# Minibinder variants against sulfur carrier protein ThiS

The target is sulfur carrier protein ThiS.

Target sequence: MGFAGAGVAHNLQRFRCEPAISDNGRMNIQLNGEPRTLPASATLLDLLAAEQLLQRRVAVEVNGEIVSRSRHAEHVLAEGDVVEIVHALGGG

Starting binder sequence: MPPETRRDTIAVLRAVIAAPADQKAFERAMEKFGISSAVVRAFEEAGEYELARFFHELFIIFTGEDTEEQYRALKDEARRLLRELQ

All structures and binding effects here are computed predictions, not laboratory measurements.

## Binder helices 3 and 4 and their adjoining loops

The first variant is I60R, in binder helix 4, and relative to the start, predicted binding deteriorates. Neither design settles into a reliable position on the target, so there are no contacts to explain the result. I60 stays.

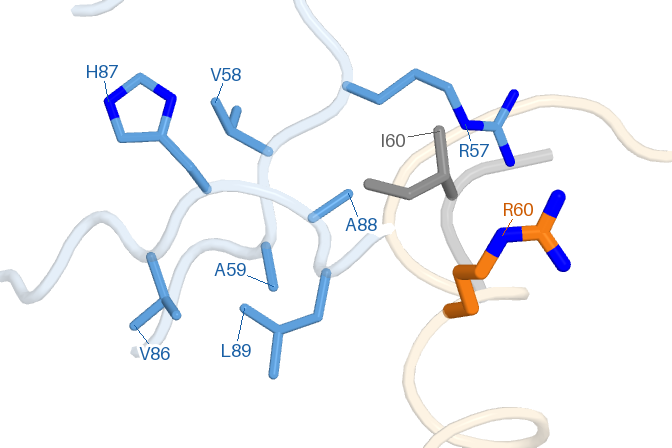
I60R with target residues R57 to A59 and V86 to L89, showing the old side chain in gray, the new one in orange and the target's residues in blue. Throughout, dashed lines are the polar contacts of just the one model drawn; the discussion ignores those that don't recur across predictions.

Swapped into the starting design, S37D in helix 3 impairs modelled binding. The binder's placement is again uncertain. An added negative charge might be unwelcome near an acidic target residue, but that is only a guess here. The edit is dropped.

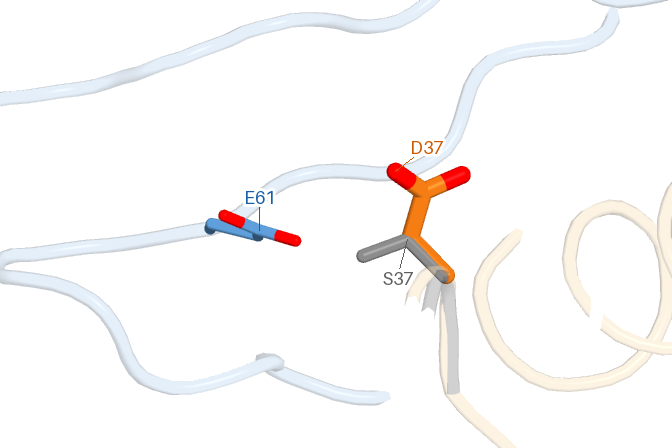
S37D with target E61, the old binder laid onto the new pose.

If T63I is made in helix 4, binding is predicted to be poorer. Isoleucine keeps threonine's branched shape while adding bulk and removing the hydroxyl. Without a trustworthy complex, it is unclear which difference matters, and the start remains the best design so far.

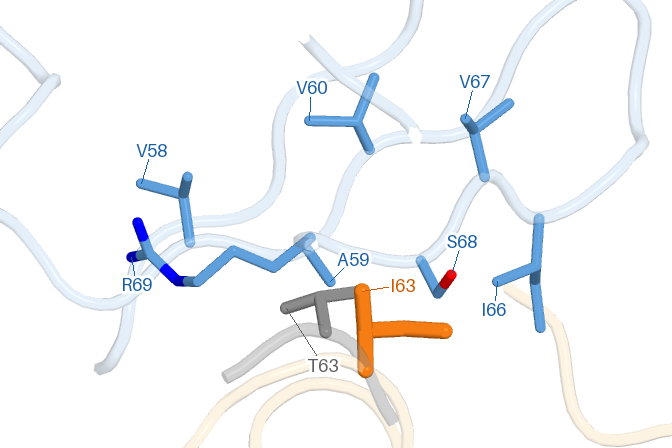
T63I with target residues V58 to V60 and I66 to R69.

For S36N, in the loop before helix 3, the computed verdict is roughly neutral. One polar side chain replaces another, the binder still has no well-defined position, and S36 is retained.

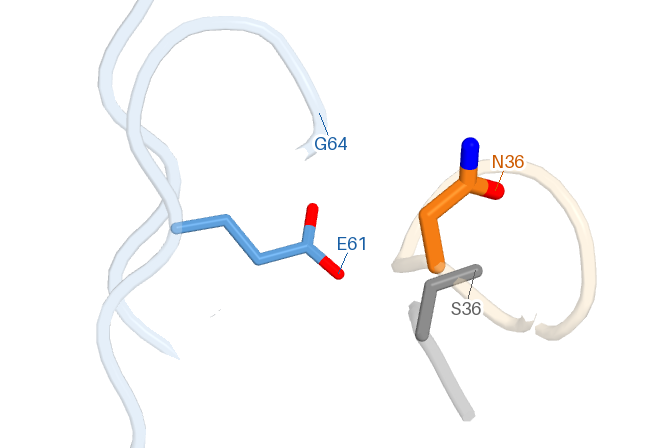
S36N with target E61 and G64.

With T63G, predicted binding improves relative to the start. The binder now takes a definite position, with the backbone of G63 hydrogen-bonded to the backbone of target R69. Glycine usually costs a helix some stability, but having no side chain may let this end of helix 4 approach the target more closely. That would also fit the poorer result with isoleucine. T63G is carried forward.

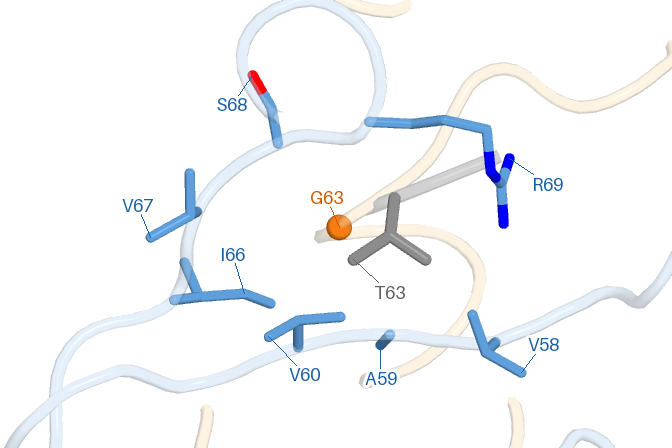
T63G with target residues V58 to V60 and I66 to R69.

Added to the best design so far, G64S greatly boosts modelled binding. In the loop after helix 4, G64 only grazes target R69, and S64 is in similarly light contact with target R57, V58 and R69. The larger changes are in binder helix 2, where Q23 now rests against target R69 and E27 hydrogen-bonds to the side chain and backbone of target S70. Meanwhile, binder G63 loses its backbone bond to target R69.

Serine is less flexible than glycine, so it may steady the loop in a way that seats the whole binder better. The edit is kept.

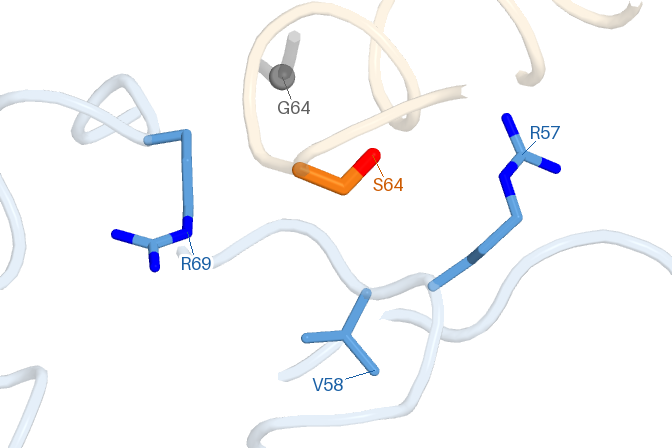
G64S with target R57, V58 and R69.

If G63E is made next, binding is expected to be far poorer. G63 brushes target V58, A59, I66, V67, R69 and H72, whereas the glutamate variant can no longer be placed reliably. Such a closely surrounded spot probably cannot hold a long, charged side chain. G63 stays.

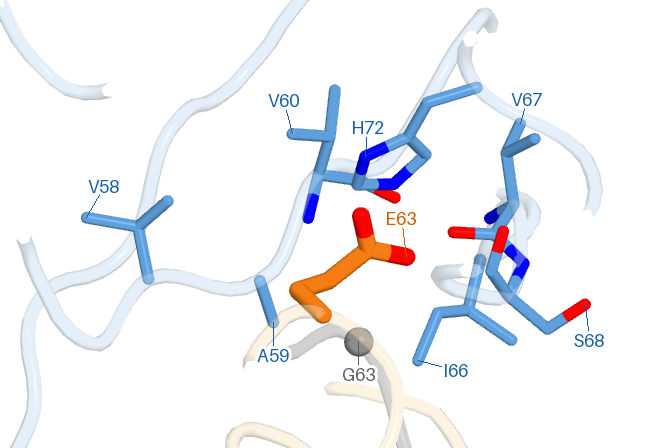
G63E laid onto the earlier design's pose, with target V58 to V60, I66 to S68 and H72.

## The target-facing side of helix 4

The prediction for I60M is strongly destabilizing for binding. I60 lies against target R57, V58, V86, H87 and A88, and methionine keeps those neighbours and adds A59. Elsewhere, though, binder Q23 leaves target R69, and binder E27 loses both its packing against target S68 and its bond to the backbone of target S70.

The longer, more flexible side chain may shift the binder enough to loosen helix 2. A hydrophobic swap can look harmless locally and still cost contacts farther away. I60 is retained.

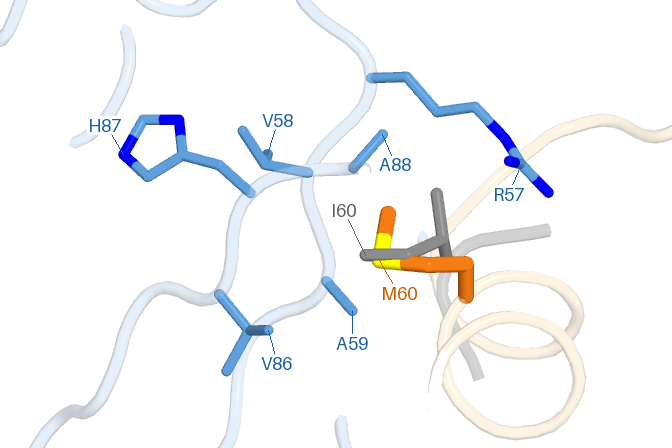
I60M with target residues R57 to A59 and V86 to A88.

With E57D, computed binding deteriorates against the best design so far. Binder E57 forms a salt bridge with target R57, while the shorter aspartate makes no lasting target contact. Binder H56 gains contact with target A88 and a hydrogen bond to the backbone of L89, but binder E27 loses its bond to the target S70 backbone. Several things change together, so the salt bridge cannot be singled out as the cause. The edit is dropped.

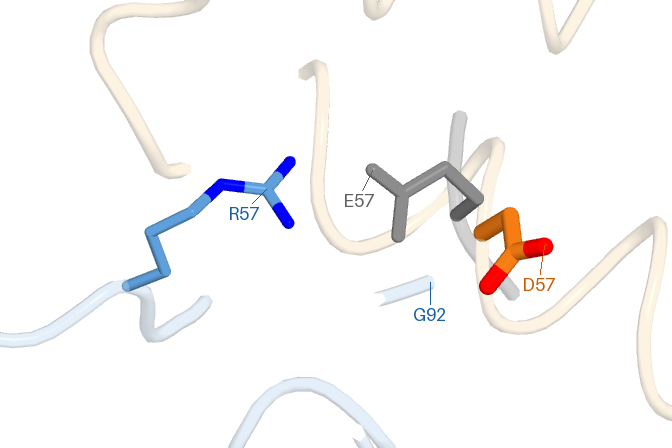
E57D with target R57 and G92.

Swapped into the best design so far, F59M boosts predicted binding. The phenylalanine touches target A59, E61, I66 and V86. Methionine keeps only I66 and V86, but neighbouring binder I60 now reaches target A59. A flexible hydrophobic chain may fit this surface more easily than a rigid ring, letting the helix settle. F59M is carried forward.

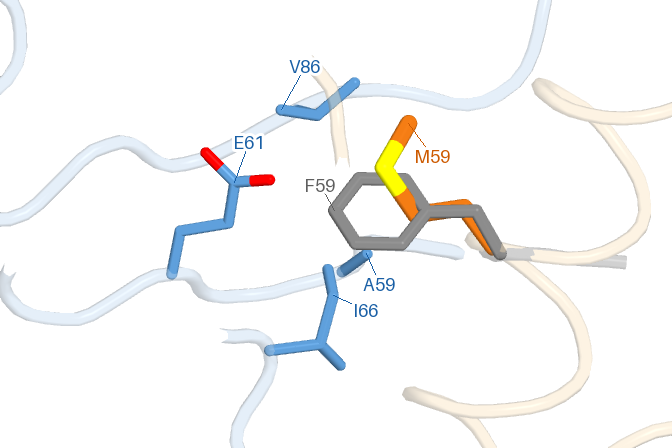
F59M with target A59, E61, I66 and V86.

If F62L is then made, binding is expected to be better. Leucine gives up the ring's contacts with target I66 and S68 while keeping the main-chain hydrogen bond between this position and target R69. Binder M59 also picks up target A59 and E61. Again, trimming an aromatic side chain seems to help a nearby residue fit. This variant becomes the best design so far.

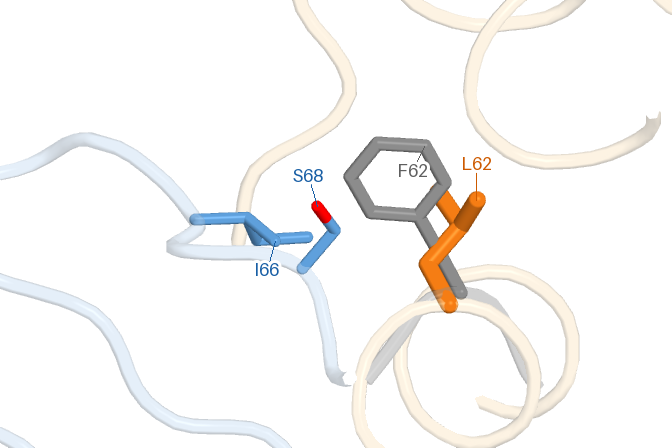
F62L with target I66 and S68.

## The flanks and centre of the interface

For Q70E, in binder helix 5, the modelled verdict is about neutral. Glutamine already leans on target R57, and glutamate keeps that contact while adding a salt bridge. Exposed charge pairs often yield little because water solvates the separate charges well, which may be the case here. Q70 stays.

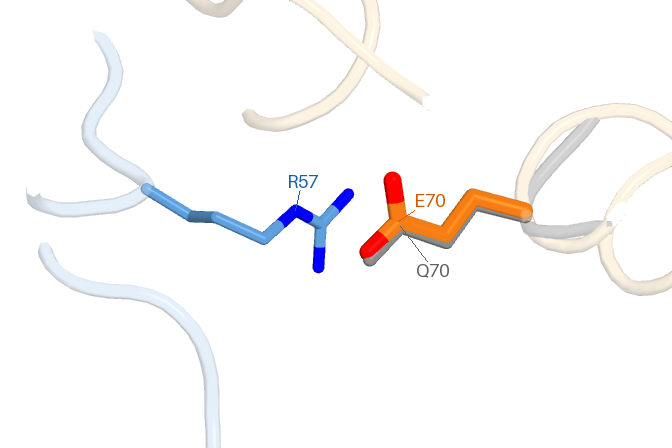
Q70E with target R57.

With E31D, in helix 2, predicted binding is essentially unchanged. The salt bridge from E31 to target R71 disappears, and aspartate finds no stable partner. Elsewhere, binder R53 gains contact with target L89. Either the bridge is worth little or the new contact offsets its loss. The edit is not kept.

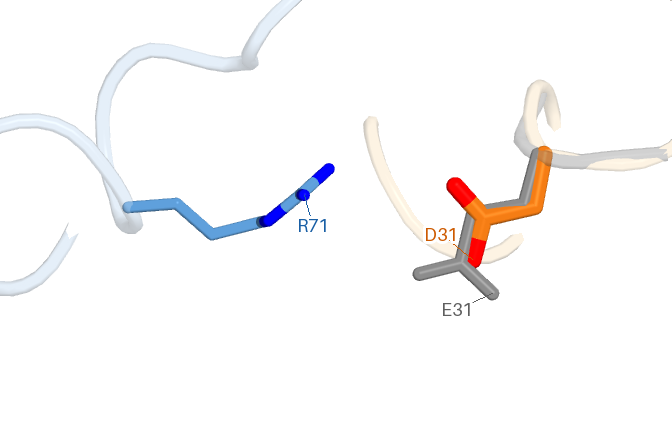
E31D with target R71.

Introduced into the best design so far, G63S impairs computed binding. Where glycine only skims the target, serine presses against target A59 and hydrogen-bonds to H72 and the backbones of V60 and V67. However, binder E27 loses its hydrogen bond to target S68, binder M59 loses target E61, and binder I60 loses target V86.

Even a small side chain appears to act as a wedge here, consistent with the results for threonine, isoleucine and glutamate. G63 is retained.

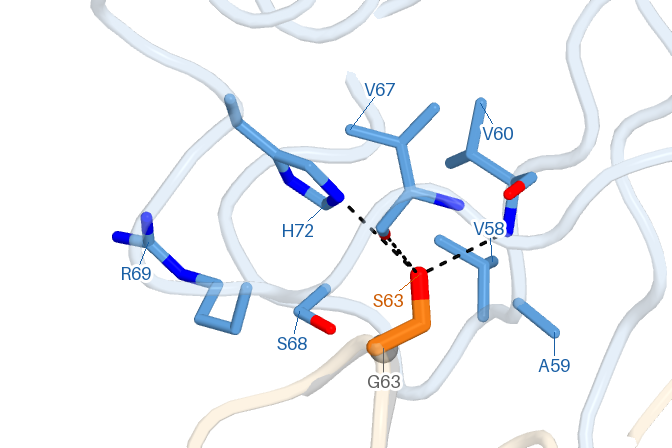
G63S with target V58 to V60, V67 to R69 and H72.

If I60K is made, binding is predicted to be far poorer. Isoleucine covers target R57 to A59 and V86 to A88. Lysine touches only R57, bringing positive charges close together. Binder S64 gains contact with that arginine, while binder E27 loses its hydrogen bond to target S68. Lost hydrophobic packing and charge repulsion are the likely causes, and could also account for I60R. I60 stays.

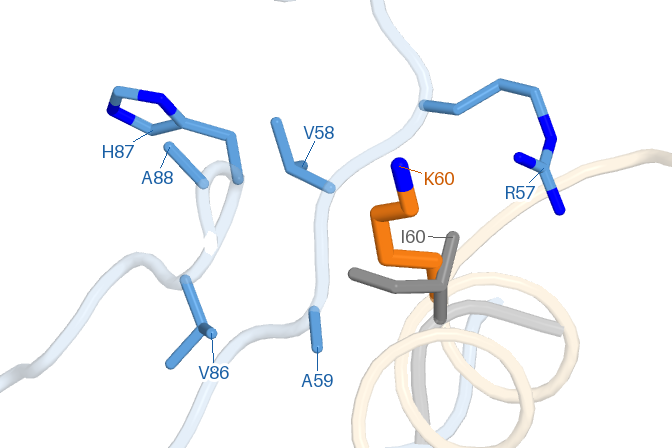
I60K with target residues R57 to A59 and V86 to A88.

S37R comes out roughly neutral for modelled binding. S37 hydrogen-bonds to target E61 through its backbone and its hydroxyl. Arginine keeps the backbone bond, lies along target E61, E84 and V86, and forms salt bridges with E61 and E84. Binder M59, however, loses target A59 and E61, which may cancel the gain. These acidic neighbours also suggest why S37D fares worse than serine. S37 is retained.

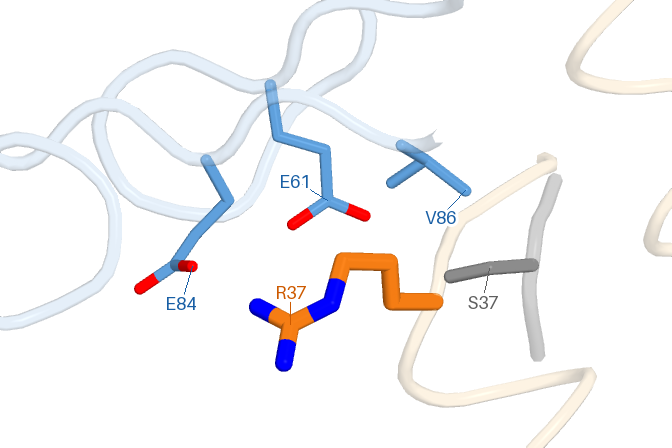
S37R with target E61, E84 and V86.

With E57Q, predicted binding stays about level with the best design so far. Glutamine loses the salt bridge to target R57 and holds no persistent target contact. Binder Q70 also leaves that arginine, while binder S64 gains a hydrogen bond to the backbone of target V58.

Both E57Q and E57D remove the bridge, so its loss alone is unlikely to explain the aspartate penalty. Aspartate's shorter reach or weaker helix preference may matter, although the edits are made in different backgrounds. E57 stays.

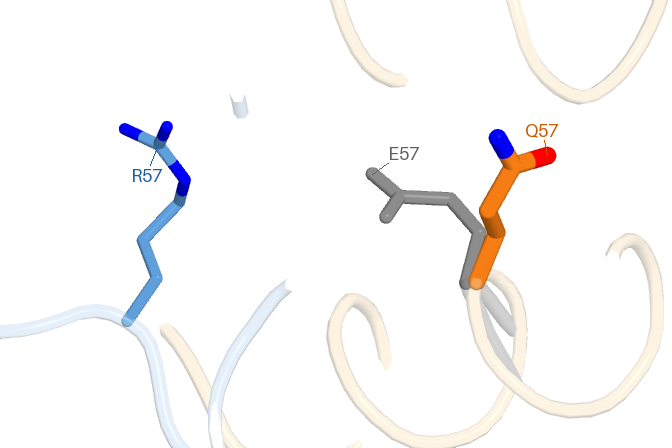
E57Q with target R57.

## What ThiS wants from a binder

The best design overall is F59M+F62L+T63G+G64S, which is predicted to bind far better than the start.

Final binder sequence: MPPETRRDTIAVLRAVIAAPADQKAFERAMEKFGISSAVVRAFEEAGEYELARFFHELMIILGSEDTEEQYRALKDEARRLLRELQ

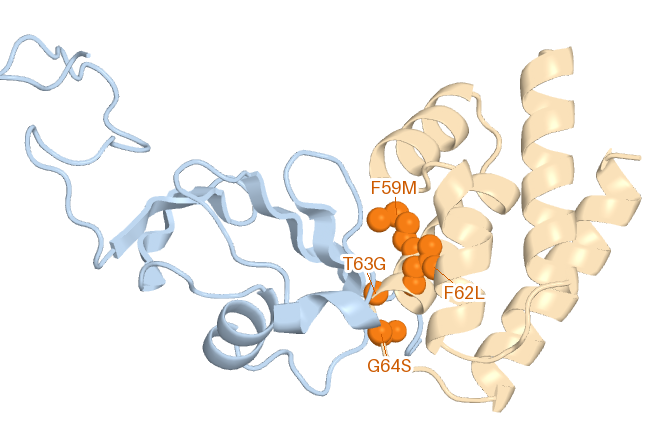
The final complex, with the target in pale blue, the binder in pale orange and the side chains that differ from the start as orange spheres.

The predictions favor a close fit along binder helix 4. Isoleucine suits position 60, against the largely hydrophobic patch around target V58, A59, V86 and A88. Methionine at 59 and leucine at 62 do better than phenylalanine, and glycine is preferred at 63. Serine at 64 gives the largest predicted gain despite little direct contact.

The other main contact area is target S68 to S70, held by binder Q23, K24, E27, E65 and the backbone of L62. Hydrogen bonds from E27 appear with the largest gain and are partly lost in several poorer variants, so they look worth preserving, although no edit tests E27 itself.

The flanks are more tolerant. Serine or arginine at binder position 37, glutamate or aspartate at 31, and glutamate or glutamine at 57 and 70 give comparable predicted binding, so extra salt bridges offer little. The predictions argue against aspartate at 37 or 57, methionine or a positive charge at 60, and every side chain tried at 63, even one that adds hydrogen bonds of its own.